# Fitting a nanobody to a PTS sugar transporter subunit IIA

This site asks a binder to cover greasy patches without ignoring the charges beside them. On one side, leucine and isoleucine side chains lie along a helix that also carries lysine and arginine. On the other, acidic loops run past more nonpolar surface. Burying carbon is generally favourable, but burying a charge without a partner is costly.

The target is subunit IIA of a PTS sugar transporter from a candidate-phyla bacterium, possibly just one domain of it. Every structure and change in binding here is computed, and none has been checked by experiment.

Target sequence: MDLKLADRLSPETVITNLKAREKMGAIREIAEHLVKKGLILNNEEFLRAIDNRENLESTGIGDGIAIPHAKTDAVRDLILTLAISKAGVDFEAVDGKPSHIIFMIVSPDSHKGEYIRILARLSKLVRKKGFKDRLLEARSKAEIIDVIRGLE

Starting nanobody: QVQLQESGGGLVQAGGSLRLSCAASGGTLSRYSMGWFRQAPGKEREFVAASSSRGRKTYYADSVRGRFTISRDNAKNTVYLEMNSLKPEDTAVYYCAARSSFFFEVYAEELYDFWGQGTQVTVSS

Modelled complex:
Amino acid sequence: MDLKLADRLSPETVITNLKAREKMGAIREIAEHLVKKGLILNNEEFLRAIDNRENLESTGIGDGIAIPHAKTDAVRDLILTLAISKAGVDFEAVDGKPSHIIFMIVSPDSHKGEYIRILARLSKLVRKKGFKDRLLEARSKAEIIDVIRGLE
Amino acid sequence: QVQLQESGGGLVQAGGSLRLSCAASGGTLSRYSMGWFRQAPGKEREFVAASSSRGRKTYYADSVRGRFTISRDNAKNTVYLEMNSLKPEDTAVYYCAARSSFFFEVYAEELYDFWGQGTQVTVSS
């Protein structure tokens, strides 16, 4: 597997202090950040795609982690975003607990293979012992990316 | 870690029926979406059916829709595949698999983290 999660992250796609306290507010806050970075072609379509995916089954997987994801041509390329919320977001997680680490993966249909491989790699990463604690202890965007590079 | 064990495979005549079972241990199925995949000789493994973690949504490959039914029994920590109107092209090793409930891409085997050993289903003409 030649795909690396750390290679898909940059300081521009890491948010260290997410303010929102509930699911759609968090998704909108992340989208606003990405719009400011010029990464979203159509904000309304972007939000609709993620909302439609969330309505099928919550991506709040429990243990403090949520992984909102969607395919949409509202983006030109696959975007991996990581947001940290110290206060926690009510992401309607399967265990009923707030989400503090939010990975958002959005991709155009033309990148379907990469999209699946990124989701698969992320699924394995989030299950690693100590992952959540190490990520929440990181003090900078660079340190966050280094934690991911060292664990994936 | 959840461990999965398939059973119920065997030889059956075309038009017949089989019920496959997948028992889980070391974890609770209610936290996982469950899938059935199959691999015929010389073919790539392909998606058959999936059930969401809460059991509210089911998904089927076009080739089996209307003939196969996925279900689960949380009390027995078991998922089932009821196969009716079997055809020779259904002959394959059938695998039970589990994935996190957060992924919609139910067809992508790469997203399933735990797999059983498989059970052979052979449909004679």

Numbering runs sequentially along each chain, without an antibody scheme. Initially, the binder's CDR2 loop meets target Leu56 and Glu57, while CDR3 spreads from target Thr59 and Ile61 to the helix running from Tyr115 to Arg127. Each step mutates the working design, the best binder so far, and is judged against it.

## The middle of CDR3

Problem: Where does F103S stand against the working design in predicted binding?

Solution: About level, so it is not kept. Binder Phe103 only grazes target Arg53 and His69, while serine hydrogen-bonds to target Glu57. A marginal ring contact and a small polar one seem a fair trade in this pose.

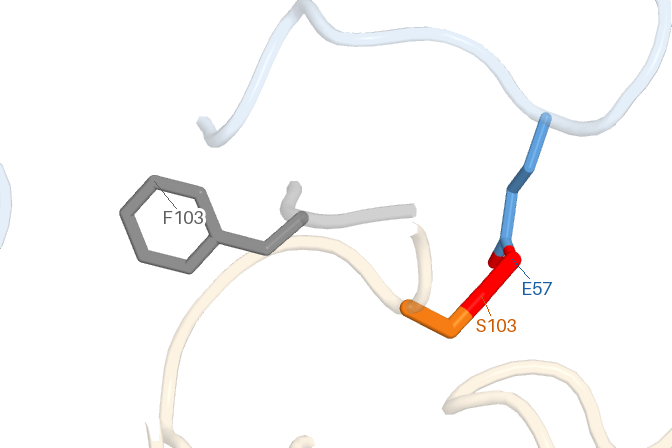
F103S beside target Glu57, with the old binder laid onto the new pose, the old side chain gray, the new one orange and target residues blue. Throughout, dashed lines are the polar contacts of just the one model drawn; the description keeps to bonds found in a majority of the models.

Problem: How does predicted binding shift, if at all, with L111Y?

Solution: It shifts downward, and leucine stays. Binder Leu111 rests on Leu119 and Ala120 of the target helix. Tyrosine may be too bulky there, but the variant cannot be placed reliably, so that is a guess.

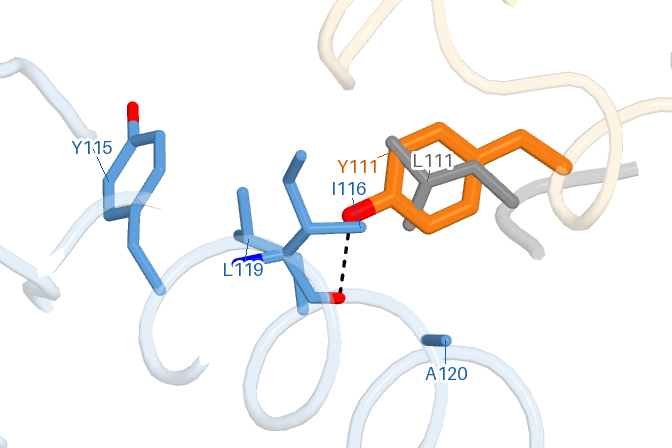
L111Y with target Tyr115, Ile116, Leu119 and Ala120.

Problem: Which way, if any, is F104R expected to move binding?

Solution: Downward, so Phe104 remains. This binder ring brushes target Arg53 and His69. A new positive charge near Arg53 could be unwelcome, though the modelled complex is too uncertain to show it.

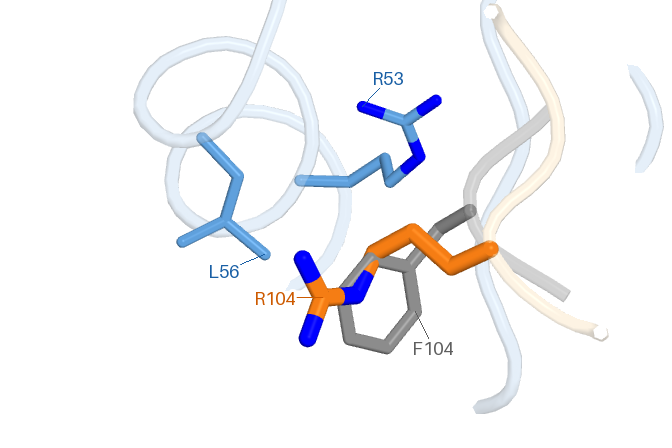
F104R with target Arg53 and Leu56.

Problem: How does S101L compare in predicted binding?

Solution: It comes out ahead and becomes the working design. Binder Ser101 hardly reaches target Glu57 and Val94, whereas leucine settles against target Thr59, Ile61, Ile67 and His69. Covering this largely nonpolar patch probably drives the gain.

The pose also moves. Binder Ser52 and the Ser53 backbone gain hydrogen bonds to target Glu57, and binder Phe103 settles on target His69. Meanwhile, binder Phe102 leaves target Ile61, and binder Lys57 loses its hydrogen bond to the target's Leu56 backbone.

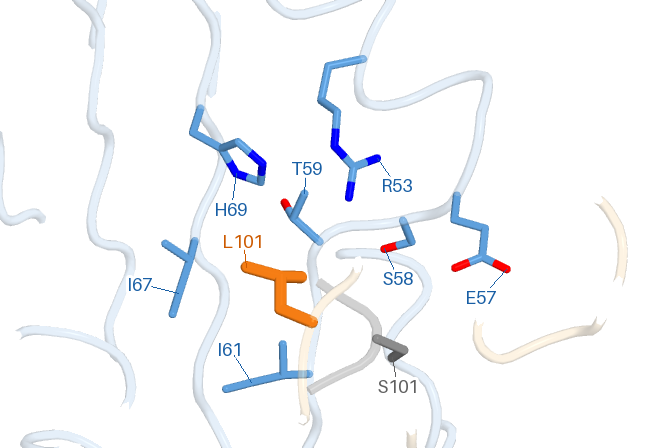
S101L among target Arg53, Glu57, Thr59, Ile61, Ile67 and His69.

Problem: Does L101P shift computed binding?

Solution: It lowers it, and leucine is retained. Proline touches target Ile61 and Val94 but gives up Thr59, Ile67 and His69. The pose shifts, breaking backbone hydrogen bonds from binder Arg54 to target Glu57 and from binder Phe102 to target Arg53. Proline's short, rigid ring probably cannot match leucine's reach.

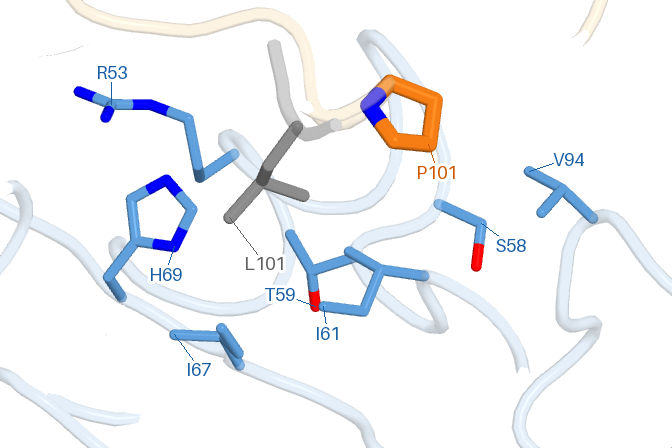
L101P among target Thr59, Ile61, Ile67, His69 and Val94.

Problem: In what direction would F103W take predicted binding?

Solution: Sharply downward, so it is dropped. Binder Phe103 now lies against target His69 and Leu119, and the tryptophan variant yields no trustworthy pose. Since serine was tolerated in the earlier pose, excess bulk is a plausible cause.

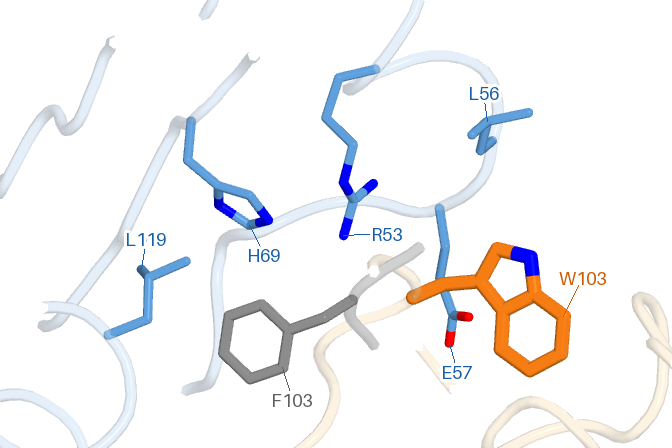
F103W with target Arg53, Leu56, Glu57, His69 and Leu119.

## CDR2 and the helix-facing side of CDR3

Problem: Where does the pair K57Y and R99A stand in predicted binding?

Solution: Far ahead, and both mutations join the working design. In CDR2, Tyr57 leans on target Leu56, as lysine did. In CDR3, neither Arg99 nor alanine makes a lasting target contact, so the contacts leave the gain unexplained. A ring may suit the leucine better, or shedding positive charge may help, but neither mutation is tested alone.

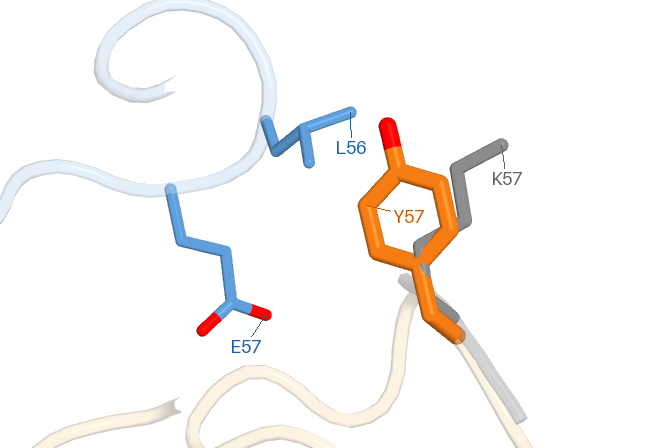
K57Y with target Leu56 and Glu57.

Problem: How does modelled binding respond to D113R?

Solution: It falls, and aspartate stays. Binder Asp113 hydrogen-bonds to target Ser123 and forms a salt bridge with target Arg127; arginine merely lies against target Lys124. Binder Tyr107 also loses its hydrogen bond to target Lys112, and binder Phe114 leaves target Arg127. A positive charge is probably a poor neighbour for this basic stretch.

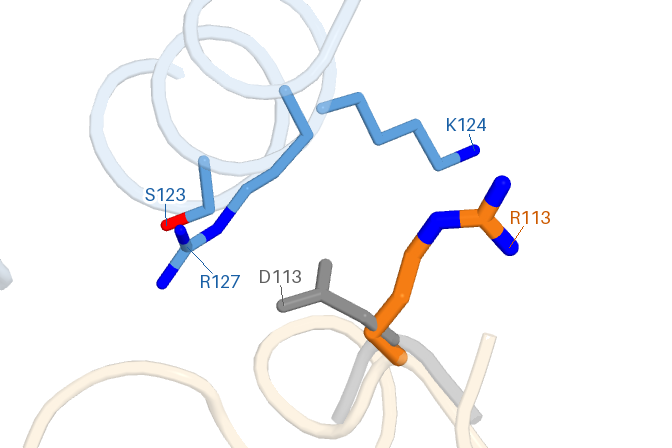
D113R with target Ser123, Lys124 and Arg127.

Problem: Which way would E105L push predicted binding?

Solution: Downward, so glutamate is kept. Binder Glu105 pairs with target Lys71 while resting on target Ile116. Leucine touches target Lys112, Tyr115 and Ile116, but the added packing apparently cannot repay the lost salt bridge.

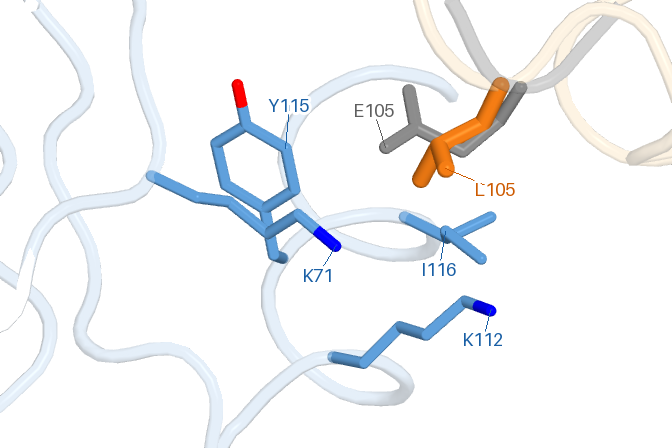
E105L with target Lys71, Lys112, Tyr115 and Ile116.

Problem: Where do the predictions place R54K?

Solution: Roughly level, and the working design stands. Lysine loses binder Arg54's packing on target Glu57 and its hydrogen bond to the target's Glu92 backbone. The bond from the binder's backbone to Glu57 survives, suggesting that it matters more than arginine's particular reach.

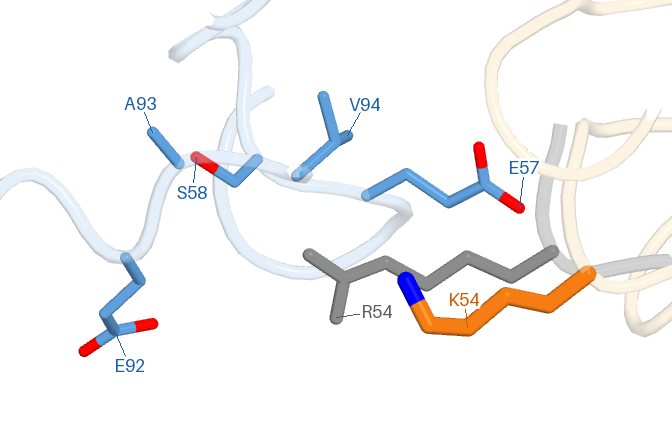
R54K with target Glu57, Ser58, Glu92, Ala93 and Val94.

## Across the three loops

Problem: How does predicted binding shift with R31S and E110D together?

Solution: It drops, and neither is kept. In CDR1, Arg31 forms a salt bridge with target Asp63, hydrogen-bonds to the target's Ile61 backbone and rests on target Val94; serine only skims Val94. In CDR3, shortening Glu110 trades packing on target Ile116 for a faint touch on Ala120. Binder Leu101 also slips off target Ile61. Either shortening could be responsible.

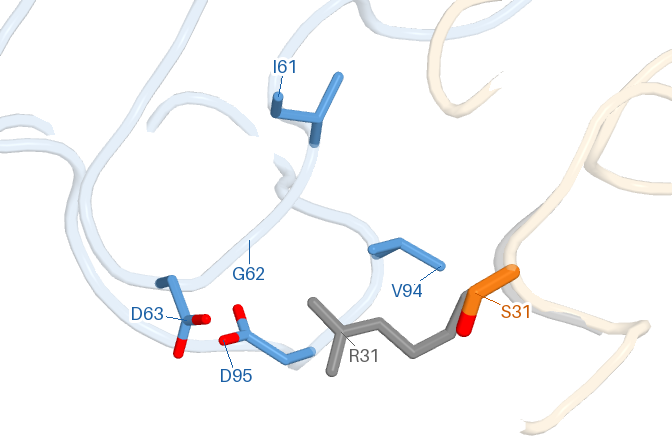
R31S with target Ile61, Gly62, Asp63, Val94 and Asp95.

Problem: In what direction do L101N and D113H move computed binding?

Solution: Steeply downward, and both are discarded. Of leucine's target partners, binder Asn101 keeps only Ile61. Binder His113 rests on target Ser123 without aspartate's hydrogen bond or salt bridge. A polar amide on the nonpolar patch is a likely suspect, but the two effects cannot be separated.

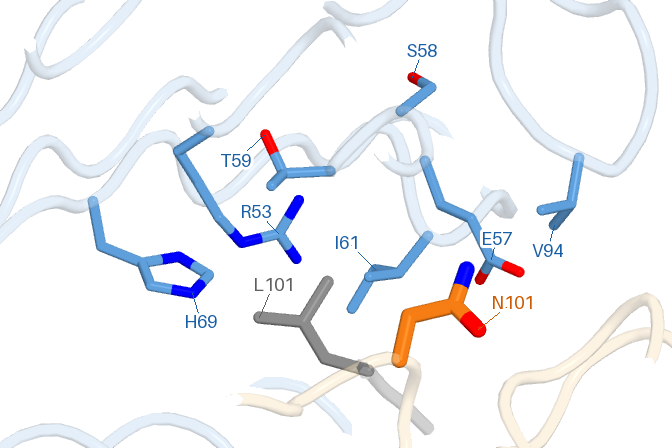
L101N among target Arg53, Glu57, Thr59, Ile61, His69 and Val94.

Problem: Where does S52L stand in expected binding?

Solution: Behind, so serine remains. Binder Ser52 hydrogen-bonds to target Glu57, while leucine finds no stable partner. The backbones of binder Ser53 and Arg54 let go of Glu57 too, and binder Arg31 loses its bridge to target Asp63. Binder Phe102 gains contacts with target Glu57 and His69, apparently too little to replace the polar network.

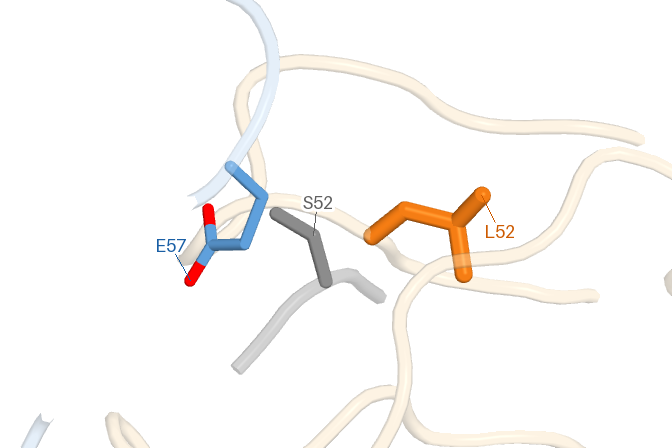
S52L beside target Glu57.

Problem: Does R31Y shift predicted binding?

Solution: Hardly, and it is not adopted. Tyrosine trades arginine's polar links to target Ile61 and Asp63 for packing on target Val94 and Asp95. The backbones of binder Gly55 and Arg56 gain hydrogen bonds to target Glu57, while binder Tyr107 loses its bond to target Lys112. These changes seem to cancel.

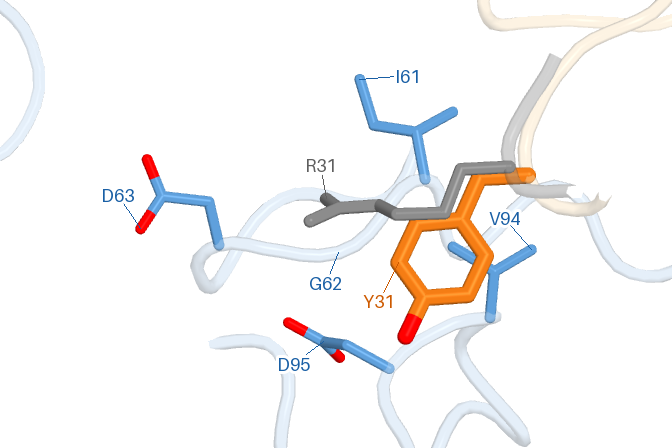
R31Y with target Ile61, Gly62, Asp63, Val94 and Asp95.

## The rims near target Arg127 and Val94

Problem: Which way, if any, does D113E move modelled binding?

Solution: It stays about put, and so does the working design. Glutamate keeps the salt bridge to target Arg127 and rests on target Ser123 instead of hydrogen-bonding to it. That bond appears dispensable.

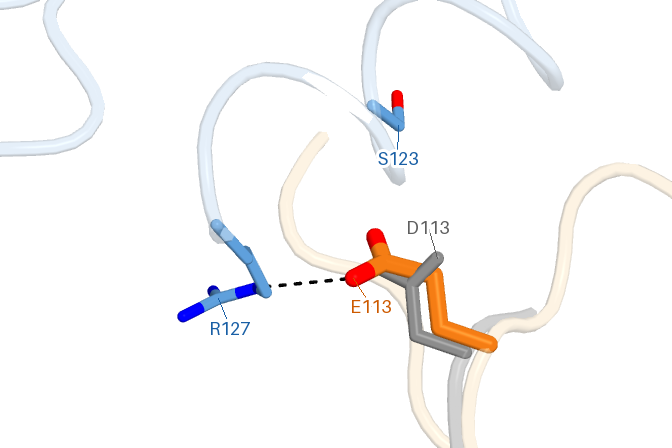
D113E with target Ser123 and Arg127.

Problem: How does S30P compare in predicted binding?

Solution: About even, so it is left out. Serine and proline alike only graze target Val94 from CDR1, which may be why the swap matters little. Binder Glu105 picks up packing on target Tyr115 without evident benefit.

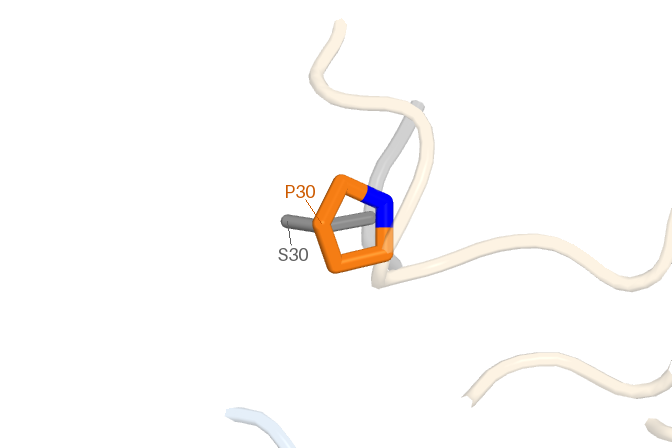
S30P, with no target residue close enough to be drawn.

Problem: How does predicted binding shift with D113L?

Solution: It rises, and leucine enters the working design. Binder Leu113 packs against target Ser123, giving up both the hydrogen bond and the salt bridge to target Arg127. Elsewhere, binder Glu105 gains target Tyr115 and binder Leu101 loses target His69. The contacts alone do not explain the gain. Perhaps the acid's bonds barely repay the cost of shedding water, a cost leucine largely avoids.

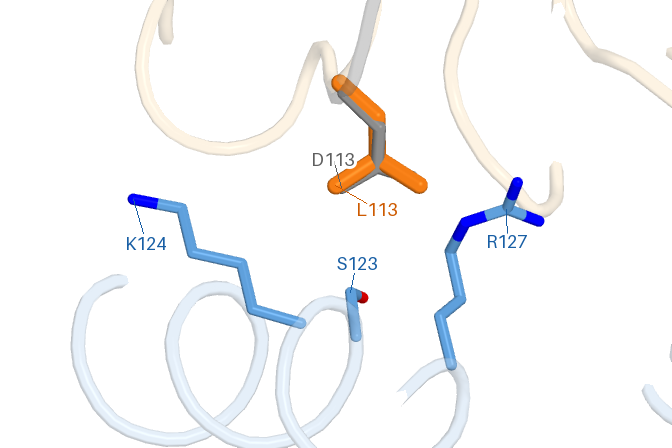
D113L with target Ser123, Lys124 and Arg127.

## The whole interface

The best design carries K57Y, R99A, S101L and D113L. Its predicted binding is far better than the starting nanobody's, and its interface is modelled with confidence.

Final nanobody: QVQLQESGGGLVQAGGSLRLSCAASGGTLSRYSMGWFRQAPGKEREFVAASSSRGRYTYYADSVRGRFTISRDNAKNTVYLEMNSLKPEDTAVYYCAAASLFFFEVYAEELYLFWGQGTQVTVSS

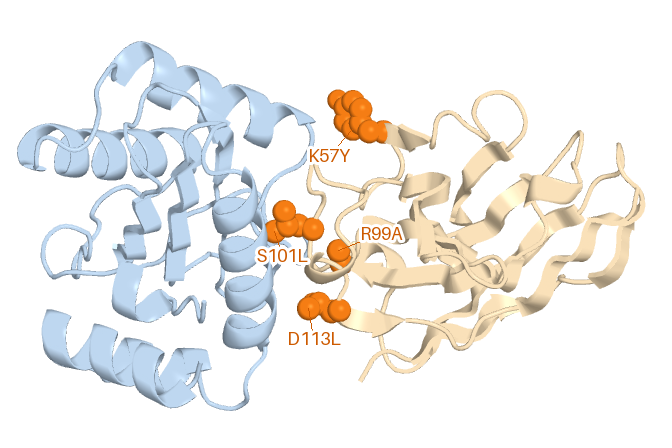
The final complex, with the target pale blue, the binder pale orange and the side chains that differ from the start as orange spheres.

The predictions favor nonpolar side chains of moderate size in CDR3: Leu101 on target Thr59, Ile61 and Ile67; Phe103 on target His69 and Leu119; Leu111 on target Ile116, Leu119 and Ala120; and Leu113 on target Ser123. Binder Phe104 and Tyr57 cover target Leu56, though tyrosine's benefit is known only alongside Ala99.

They also favor particular polar partners. Target Glu57 wants hydrogen bonds from binder Ser52, Ser53 and the CDR2 backbone, and target Lys71 wants an acid at binder position 105. The binder's rim is more forgiving, accepting proline at 30, tyrosine at 31 and lysine at 54.

On the binder, the predictions argue against larger rings at 103 and 111, arginine at 104 and 113, proline at 101, and leucine at 52 or 105. Salt bridges need judging one by one: trading the bridge to target Lys71 for leucine is predicted to weaken binding, while the same trade at target Arg127 is predicted to strengthen it.